Engineer: The target is a bacterial flavodoxin-like domain-containing protein: MKTAVIYYSRTGHSKRIAQAIGESLGVEPMNIKQKPKLSDVDLLFVVGGIYGGKSSPDLQSYMINVKNDQVNKAALVTSCMSKNTKQNEIRIVMKLNGIDVAEEEFICQGNFLFFGKGHPSDEDVNNAVAFANRMLAKQSMS

The starting nanobody, numbered sequentially, is: EVQLVESGGGVVQPGGSLRLSCVASRIIFRIDHIAWYRQTPGNQRDWLATITDSGRTYYADSVKGRFTVSRDNAKNTVYLQMNSLRPEDTALYYCRDPRSDYWGQGTLVTVSS

Structure prediction before any mutation:
């Protein structure tokens, strides 16, 4: 079972979440800006934020080139300042590329009172780690 | 990959405490990251807690404040201290390196009056 963590982070929120997930799973998170190559990944965590209602164009462009012979299954971890925002564009692109994307998506609840400058709370980070560990346990059993 | 052995399970009353141990089956292997899981009959394994090789800890909400994971590097052992036990904590408990596919036999914890 090979796991990987990738992230795109404009403000550091997604980076902090990706680092905690990677630390808990014993893997080094990879910034998509460095154009990492993925191979033989059984479970990929995609950590990204929502900007202006959409996933970043950089993350969308990276994910277009990730195919199902590189990644078997993926789970989305969304860092955002408001509730109920998801990485819909990323999900669509990955499904079109034949990757099995988990229906459950982690959405950071956030301290939404921090207008224009949110950092994920320690609770948000721990909940993201719990999500990642739950998804890994499901994959290891199937 | 390192094979791990769980121990310390038993029968306790509600409100009681129990300490589980996780060790490598061969003494020459160093334990790295360790995660604890539990399983009730007919259900999937639930993640409970993780301790990293550096000692950083993470907890599931269901056990936060009641369970504490720790490590003793001199004994190459990870512990799960379980306090304020409830009947719903009755389960088979496993420790696992999250990078490994290995699952041990587990150790049974029964919480009943």
């Amino acid at each position: 079972m090979k796991t990987a963590v990738i992230y795109y982070s404009r403000t550091g929120h997604s980076k902090r979440i990706a680092q905690a997930i990677g630390e808990s799973l014993g893997v080094e998170p990879m910034n998509i800006k460095q154009k990492p190559k993925l191979s033989d990944v059984d479970l990929l965590f995609v950590v990204g934020g929502i900007y202006g209602g959409k996933s970043s164009p950089d993350l969308q462009s990276y994910m277009i080139n990730v195919k199902n012979d590189q990644v078997n299954k993926a789970a989305l971890v969304t860092s955002c300042m408001s509730k109920n925002t998801k990485q819909n564009e990323i999900r669509i692109v990955m499904k079109l590329n034949g990757i099995d994307v988990a229906e459950e998506e982690f959405i950071c609840q956030g301290n939404f009172l921090f207008f224009g400058k949110g950092h994920p709370s320690d609770e948000d980070v721990n909940n993201a780690v719990a999500f990642a560990n739950r998804m890994l346990a499901k994959q290891s059993m199937s | 990959e390192v094979q791990l052995v769980e121990s310390g399970g038993g029968v306790v009353q509600p409100g009681g405490s129990l300490r589980l141990s996780c060790v490598a089956s061969r003494i020459i292997f160093r334990i790295d990251h360790i995660a604890w899981y539990r399983q009730t009959p007919g259900n999937q394994r639930d993640w409970l807690a993780t301790i990293t090789d550096s000692g950083r800890t993470y907890y599931a909400d269901s056990v936060k404040g009641r369970f504490t994971v720790s490590r003793d590097n001199a004994k190459n052992t990870v512990y799960l201290q379980m306090n304020s036990l409830r009947p719903e904590d009755t389960a088979l408990y496993y420790c696992r390196d999250p990078r490994s596919d290995y699952w041990g036999q587990g150790t049974l914890v029964t919480v009943s009056s």

Analyst: Nothing is measured in a lab: structures are computed, and every effect is judged from the modelled interface.

Engineer: What do T52V and Y59R do in the binder's CDR2?

Analyst: Predicted affinity is higher, so this design becomes the reference. Val52 rests against target Glu23, as threonine does. Arg59 gains a backbone hydrogen bond to target Asn126, while binder His33 leaves target Gly26 and bonds to the backbone of Ser24 rather than Glu23. Neither mutation can be credited alone.

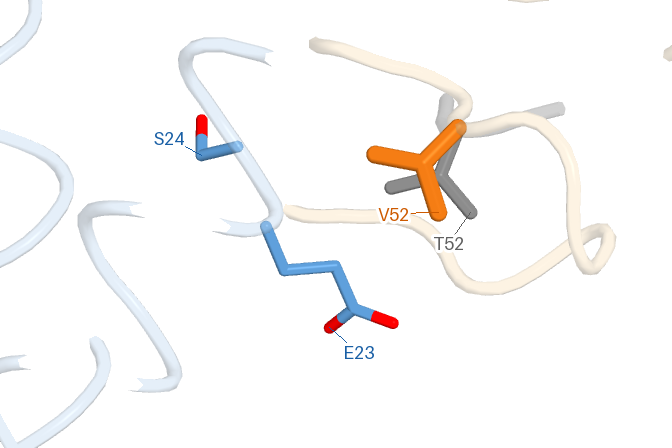
T52V near target Glu23 and Ser24, with the old side chain gray, the new one orange and target residues blue. Here and below, any dashes link polar atoms that lie close in one sampled model; a bond that most other predictions lack is treated as absent in the text.

Engineer: What about Y58F in CDR2 with R99E in CDR3?

Analyst: Predicted affinity is far lower, and the model cannot place the binder reliably. In the reference, Tyr58 hydrogen-bonds to target Glu23 and leans on Ser24 and Val129, while binder Arg99 touches target Gly26. Losing the hydroxyl or reversing the charge could be responsible.

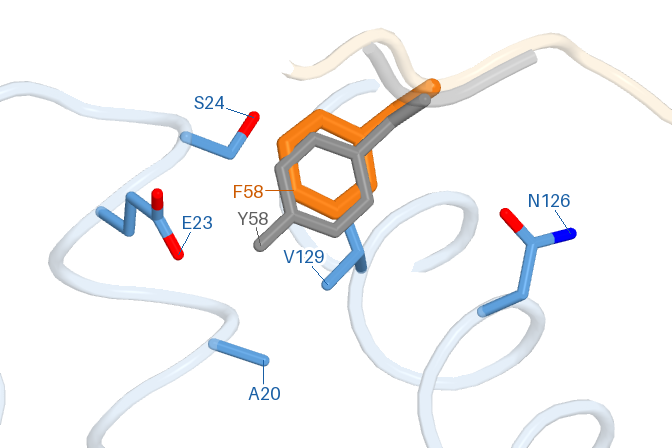
Y58F beside target Glu23, Ser24 and Val129.

Engineer: And V52T, R99E and D101N together?

Analyst: Again predicted affinity is much lower, with no dependable pose. Thr52 merely restores the starting residue, and Asn101 removes the charge from an aspartate that bonds to the backbone of target Met1. R99E is common to both losses, making it a suspect.

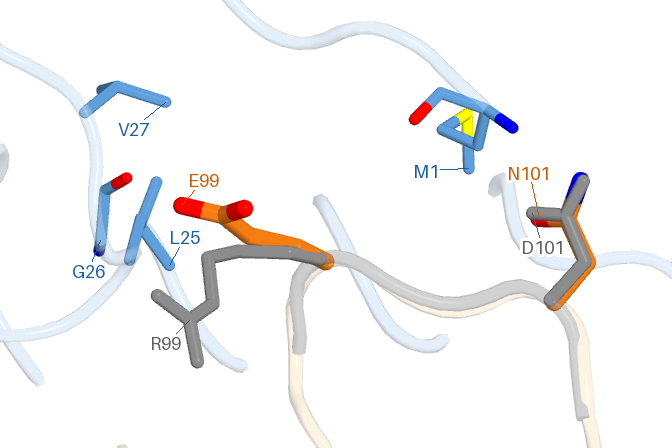
R99E and D101N laid onto the reference pose near target Met1 and Gly26.

Engineer: How does H33F in CDR1 fare with V52Q?

Analyst: Predicted affinity is sharply lower, and the docking is uncertain. Phenylalanine cannot make His33's hydrogen bond to the backbone of target Ser24, and glutamine may be too long for Val52's place against target Glu23.

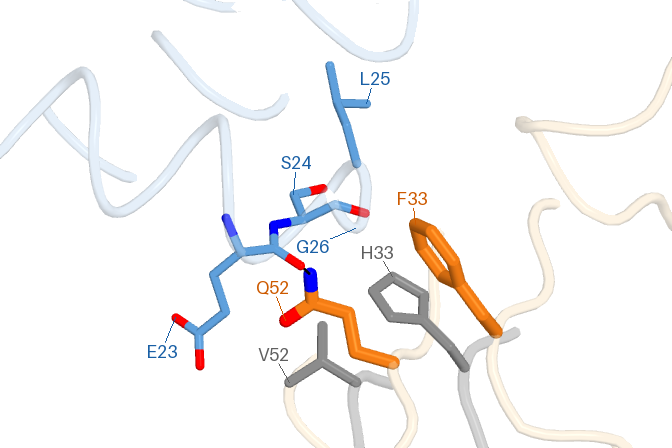
H33F and V52Q near target Glu23 and Ser24.

Engineer: What happens with R59P?

Analyst: It gives lower predicted affinity. The backbone hydrogen bond to target Asn126 disappears, plausibly because proline lacks an amide hydrogen and constrains the chain.

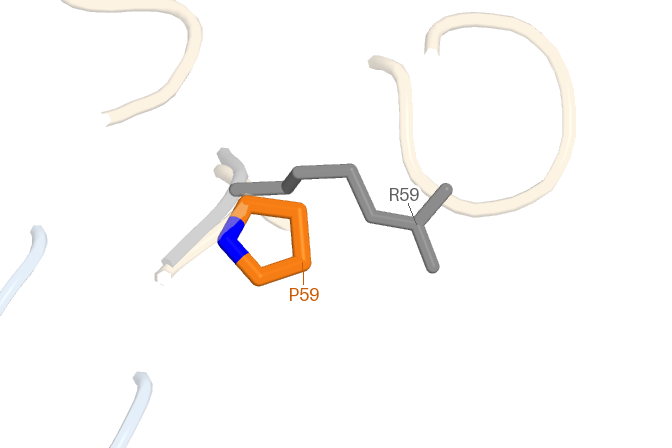
R59P, with no target residue close enough to draw.

Engineer: And T50Y in CDR2?

Analyst: Predicted affinity is far lower, without a credible pose. Binder Thr50 only grazes target Ser24 and Asn133, but the gap may be too narrow for a ring.

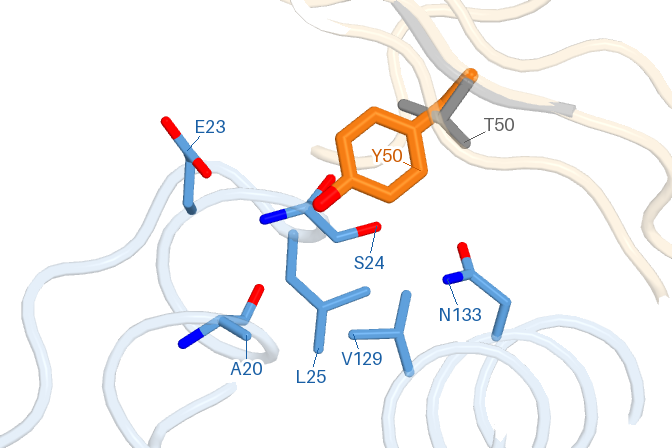
T50Y laid onto the reference pose near target Ser24 and Asn133.

Engineer: What about T50K?

Analyst: Lysine also leaves predicted affinity much lower and the binder's placement unresolved. A flexible, charged chain faring like a ring suggests that size is the shared problem.

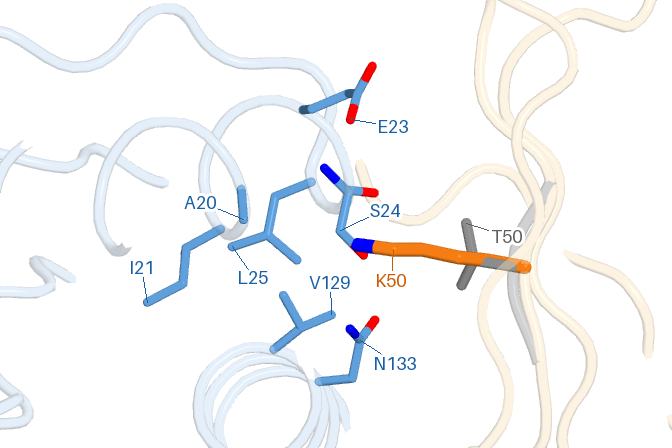
T50K laid onto the reference pose near target Ser24 and Asn133.

Engineer: What does Y58F do alone?

Analyst: Predicted affinity is essentially unchanged, and the reference stays. Phe58 loses the hydrogen bond but lies against target Glu23, Ser24 and Val129, so the ring seems sufficient here. Binder Trp47 gains contact with Val129, while binder Asp61 nears the similarly charged target Glu123. This points to R99E in the earlier pairing, though the contacts don't explain why.

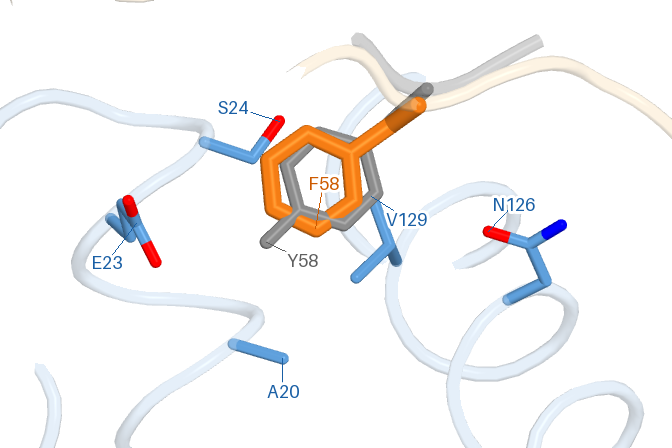
Y58F near target Glu23, Ser24 and Val129.

Engineer: How about H33N, R59Y and S100N?

Analyst: Predicted affinity is higher, and all three carry into a new reference. The pose shifts: Asn33 only brushes target Glu23, giving up histidine's bond to Ser24, while binder Thr50 now nestles against that serine and hydrogen-bonds to it. Binder Trp47 gains target Val129, but binder Tyr37, Tyr58 and Arg99 leave target Ala137, Ser24 and Gly26, respectively.

Tyr59 keeps the backbone bond to target Asn126, so that bond needs no arginine. CDR3's Asn100, like serine, makes no lasting contact. The smaller residue 33 may permit the shift, but it isn't isolated.

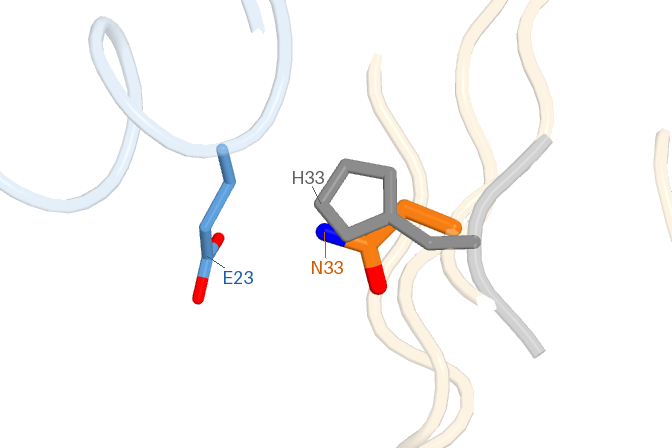
H33N near target Glu23, with the old binder laid onto the new pose.

Engineer: And Y58F with P98L in CDR3?

Analyst: This pair has lower predicted affinity. Phe58 trades target Ala20 and the Glu23 bond for Ser24, while Leu98 touches target Leu25 instead of proline's Ser24. As the binder moves, its Asn33, Tyr37 and Arg99 gain contacts, but its Thr50 loses target Ser24 and its Trp47 loses target Val129. Y58F's earlier neutrality casts suspicion on leucine, although the hydroxyl may matter more in this reference.

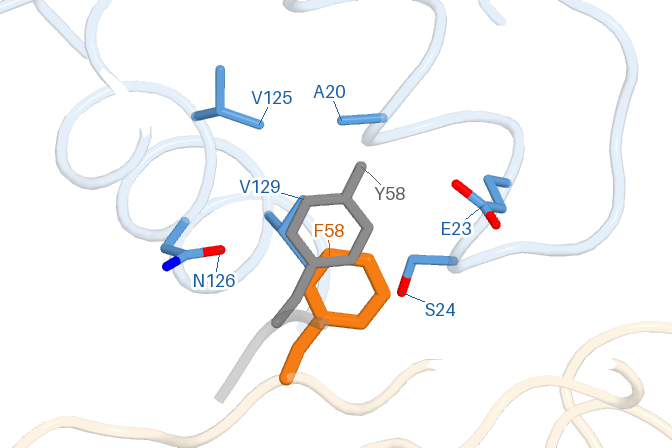
Y58F near target Ala20, Glu23, Ser24 and Val129.

Engineer: What comes of N33F, R56G and P98V?

Analyst: Predicted affinity is far lower. Gly56, in CDR2, forfeits arginine's salt bridge to target Glu23. Phe33 settles on target Ser24 and Gly26, and Val98 on Leu25, but the pose changes and binder Thr50 again loses Ser24. The new packing apparently cannot repay the lost polar bonds.

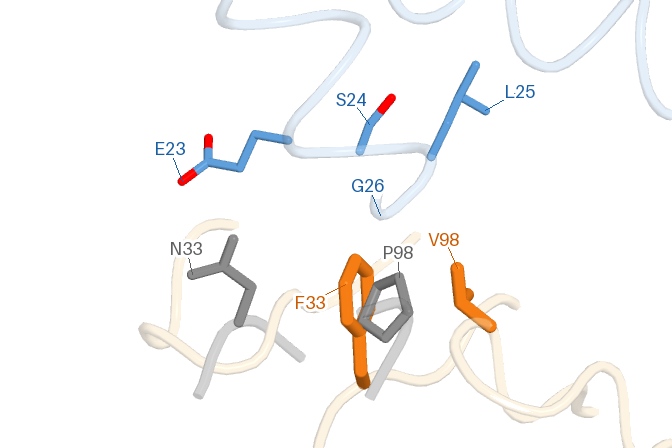
P98V and N33F near target Ser24, Leu25 and Gly26.

Engineer: What about V52A?

Analyst: Alanine gives higher predicted affinity and joins the reference. It sits against target Glu23 just as valine does, so the contacts don't explain the gain. Perhaps less bulk eases the fit around the glutamate.

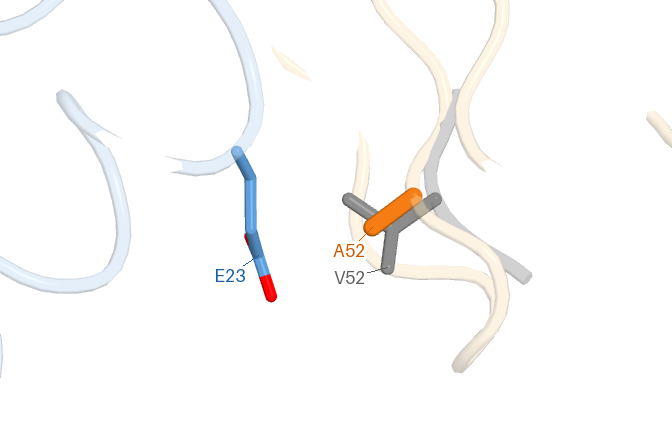
V52A beside target Glu23.

Engineer: And R56Y with Y58G?

Analyst: Predicted affinity is much lower, and no convincing complex forms. Tyr56 cannot supply the salt bridge to target Glu23, while Gly58 removes both a hydrogen bond to it and the ring covering target Ala20 and Val129.

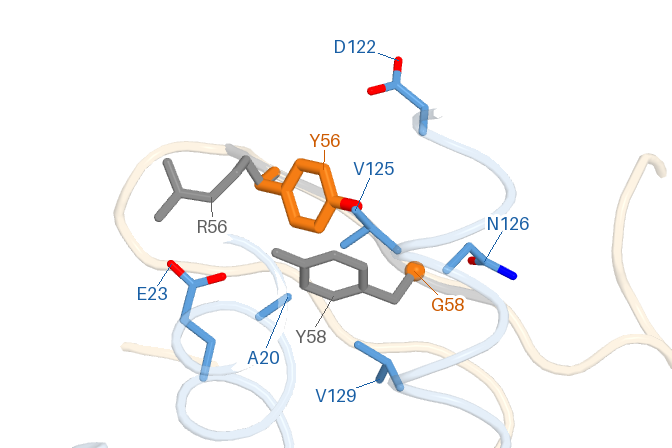
Y58G and R56Y laid onto the reference pose near target Ala20, Glu23 and Val129.

Engineer: How does T50Y fare on this reference?

Analyst: Once more, predicted affinity is far lower, with no trustworthy pose. Binder Thr50 now fits against target Ser24 and bonds to it, and tyrosine probably overfills that space.

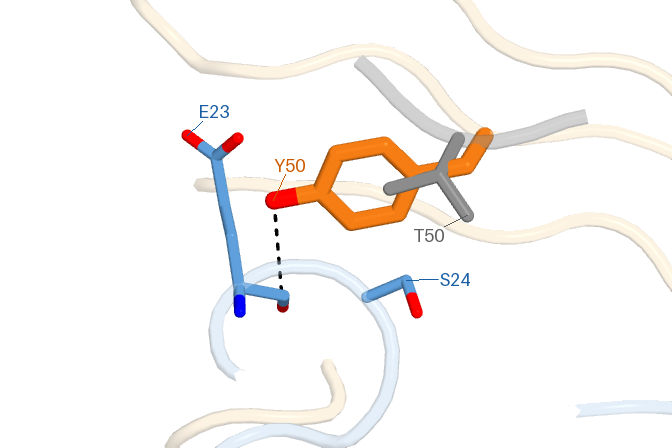
T50Y near target Glu23 and Ser24.

Engineer: What about T50M with S54T, both in CDR2?

Analyst: The result is much lower predicted affinity. Met50 touches target Glu23 and Ser24 but loses the hydrogen bond, and binder Pro98 slips off target Gly26. Thr54, like serine, only skims Glu23, so methionine is the likelier cause, consistent with the other large residues at 50.

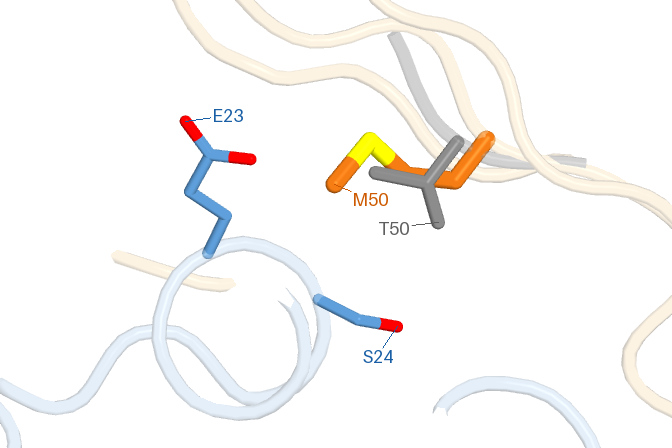
T50M against target Glu23 and Ser24.

Engineer: And R56G, Y58S and P98R?

Analyst: Predicted affinity is far lower, and the binder finds no reliable position. Its salt bridge to target Glu23 and its ring over Ala20 and Val129 are removed, while a long, charged arginine replaces the compact proline against target Ser24, Leu25 and Gly26. Their separate costs are unknown.

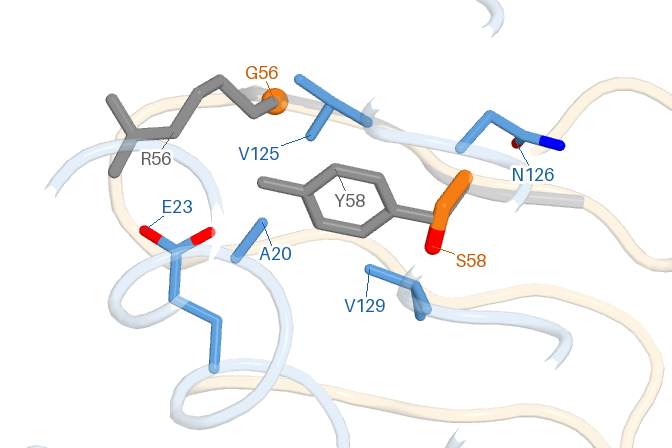
Y58S and R56G laid onto the reference pose near target Ala20, Glu23 and Val129.

Engineer: Which design is best overall?

Analyst: The one carrying H33N, T52A and S100N, with Tyr59 restored. Its modelled interface is confident, and its predicted affinity is far higher than the start's: EVQLVESGGGVVQPGGSLRLSCVASRIIFRIDNIAWYRQTPGNQRDWLATIADSGRTYYADSVKGRFTVSRDNAKNTVYLQMNSLRPEDTALYYCRDPRNDYWGQGTLVTVSS

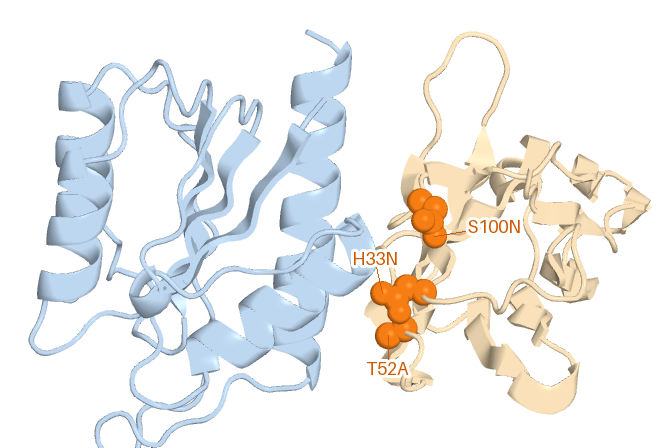
The final complex, target pale blue and binder pale orange, with side chains that differ from the start as orange spheres.

Engineer: What does this target want from a binder?

Analyst: The predictions favor a close fit around the target's helical Glu23 and Ser24. On the binder, that means positive Arg56 pairing with Glu23, small Ala52 beside it, Asn33 bonding to its backbone, and a short hydroxyl side chain, Thr50, meeting Ser24. Binder position 58 suits an aromatic ring over target Ala20 and Val129, and compact Pro98 fits target Ser24 through Gly26.

Binder Tyr59 bonds through its backbone to target Asn126. The framework contributes too, though no mutation tests it: Trp47 covers target Val129, Ala130 and Asn133, Gln44 meets target Ala137 and Met141, and Lys64 pairs with target Glu123.

The predictions argue against bulk at binder position 50 and proline at 59. On evidence from combined mutations only, they also disfavor phenylalanine at 33, glutamate at 99, removing the ring at 58, and replacing Arg56 or Pro98.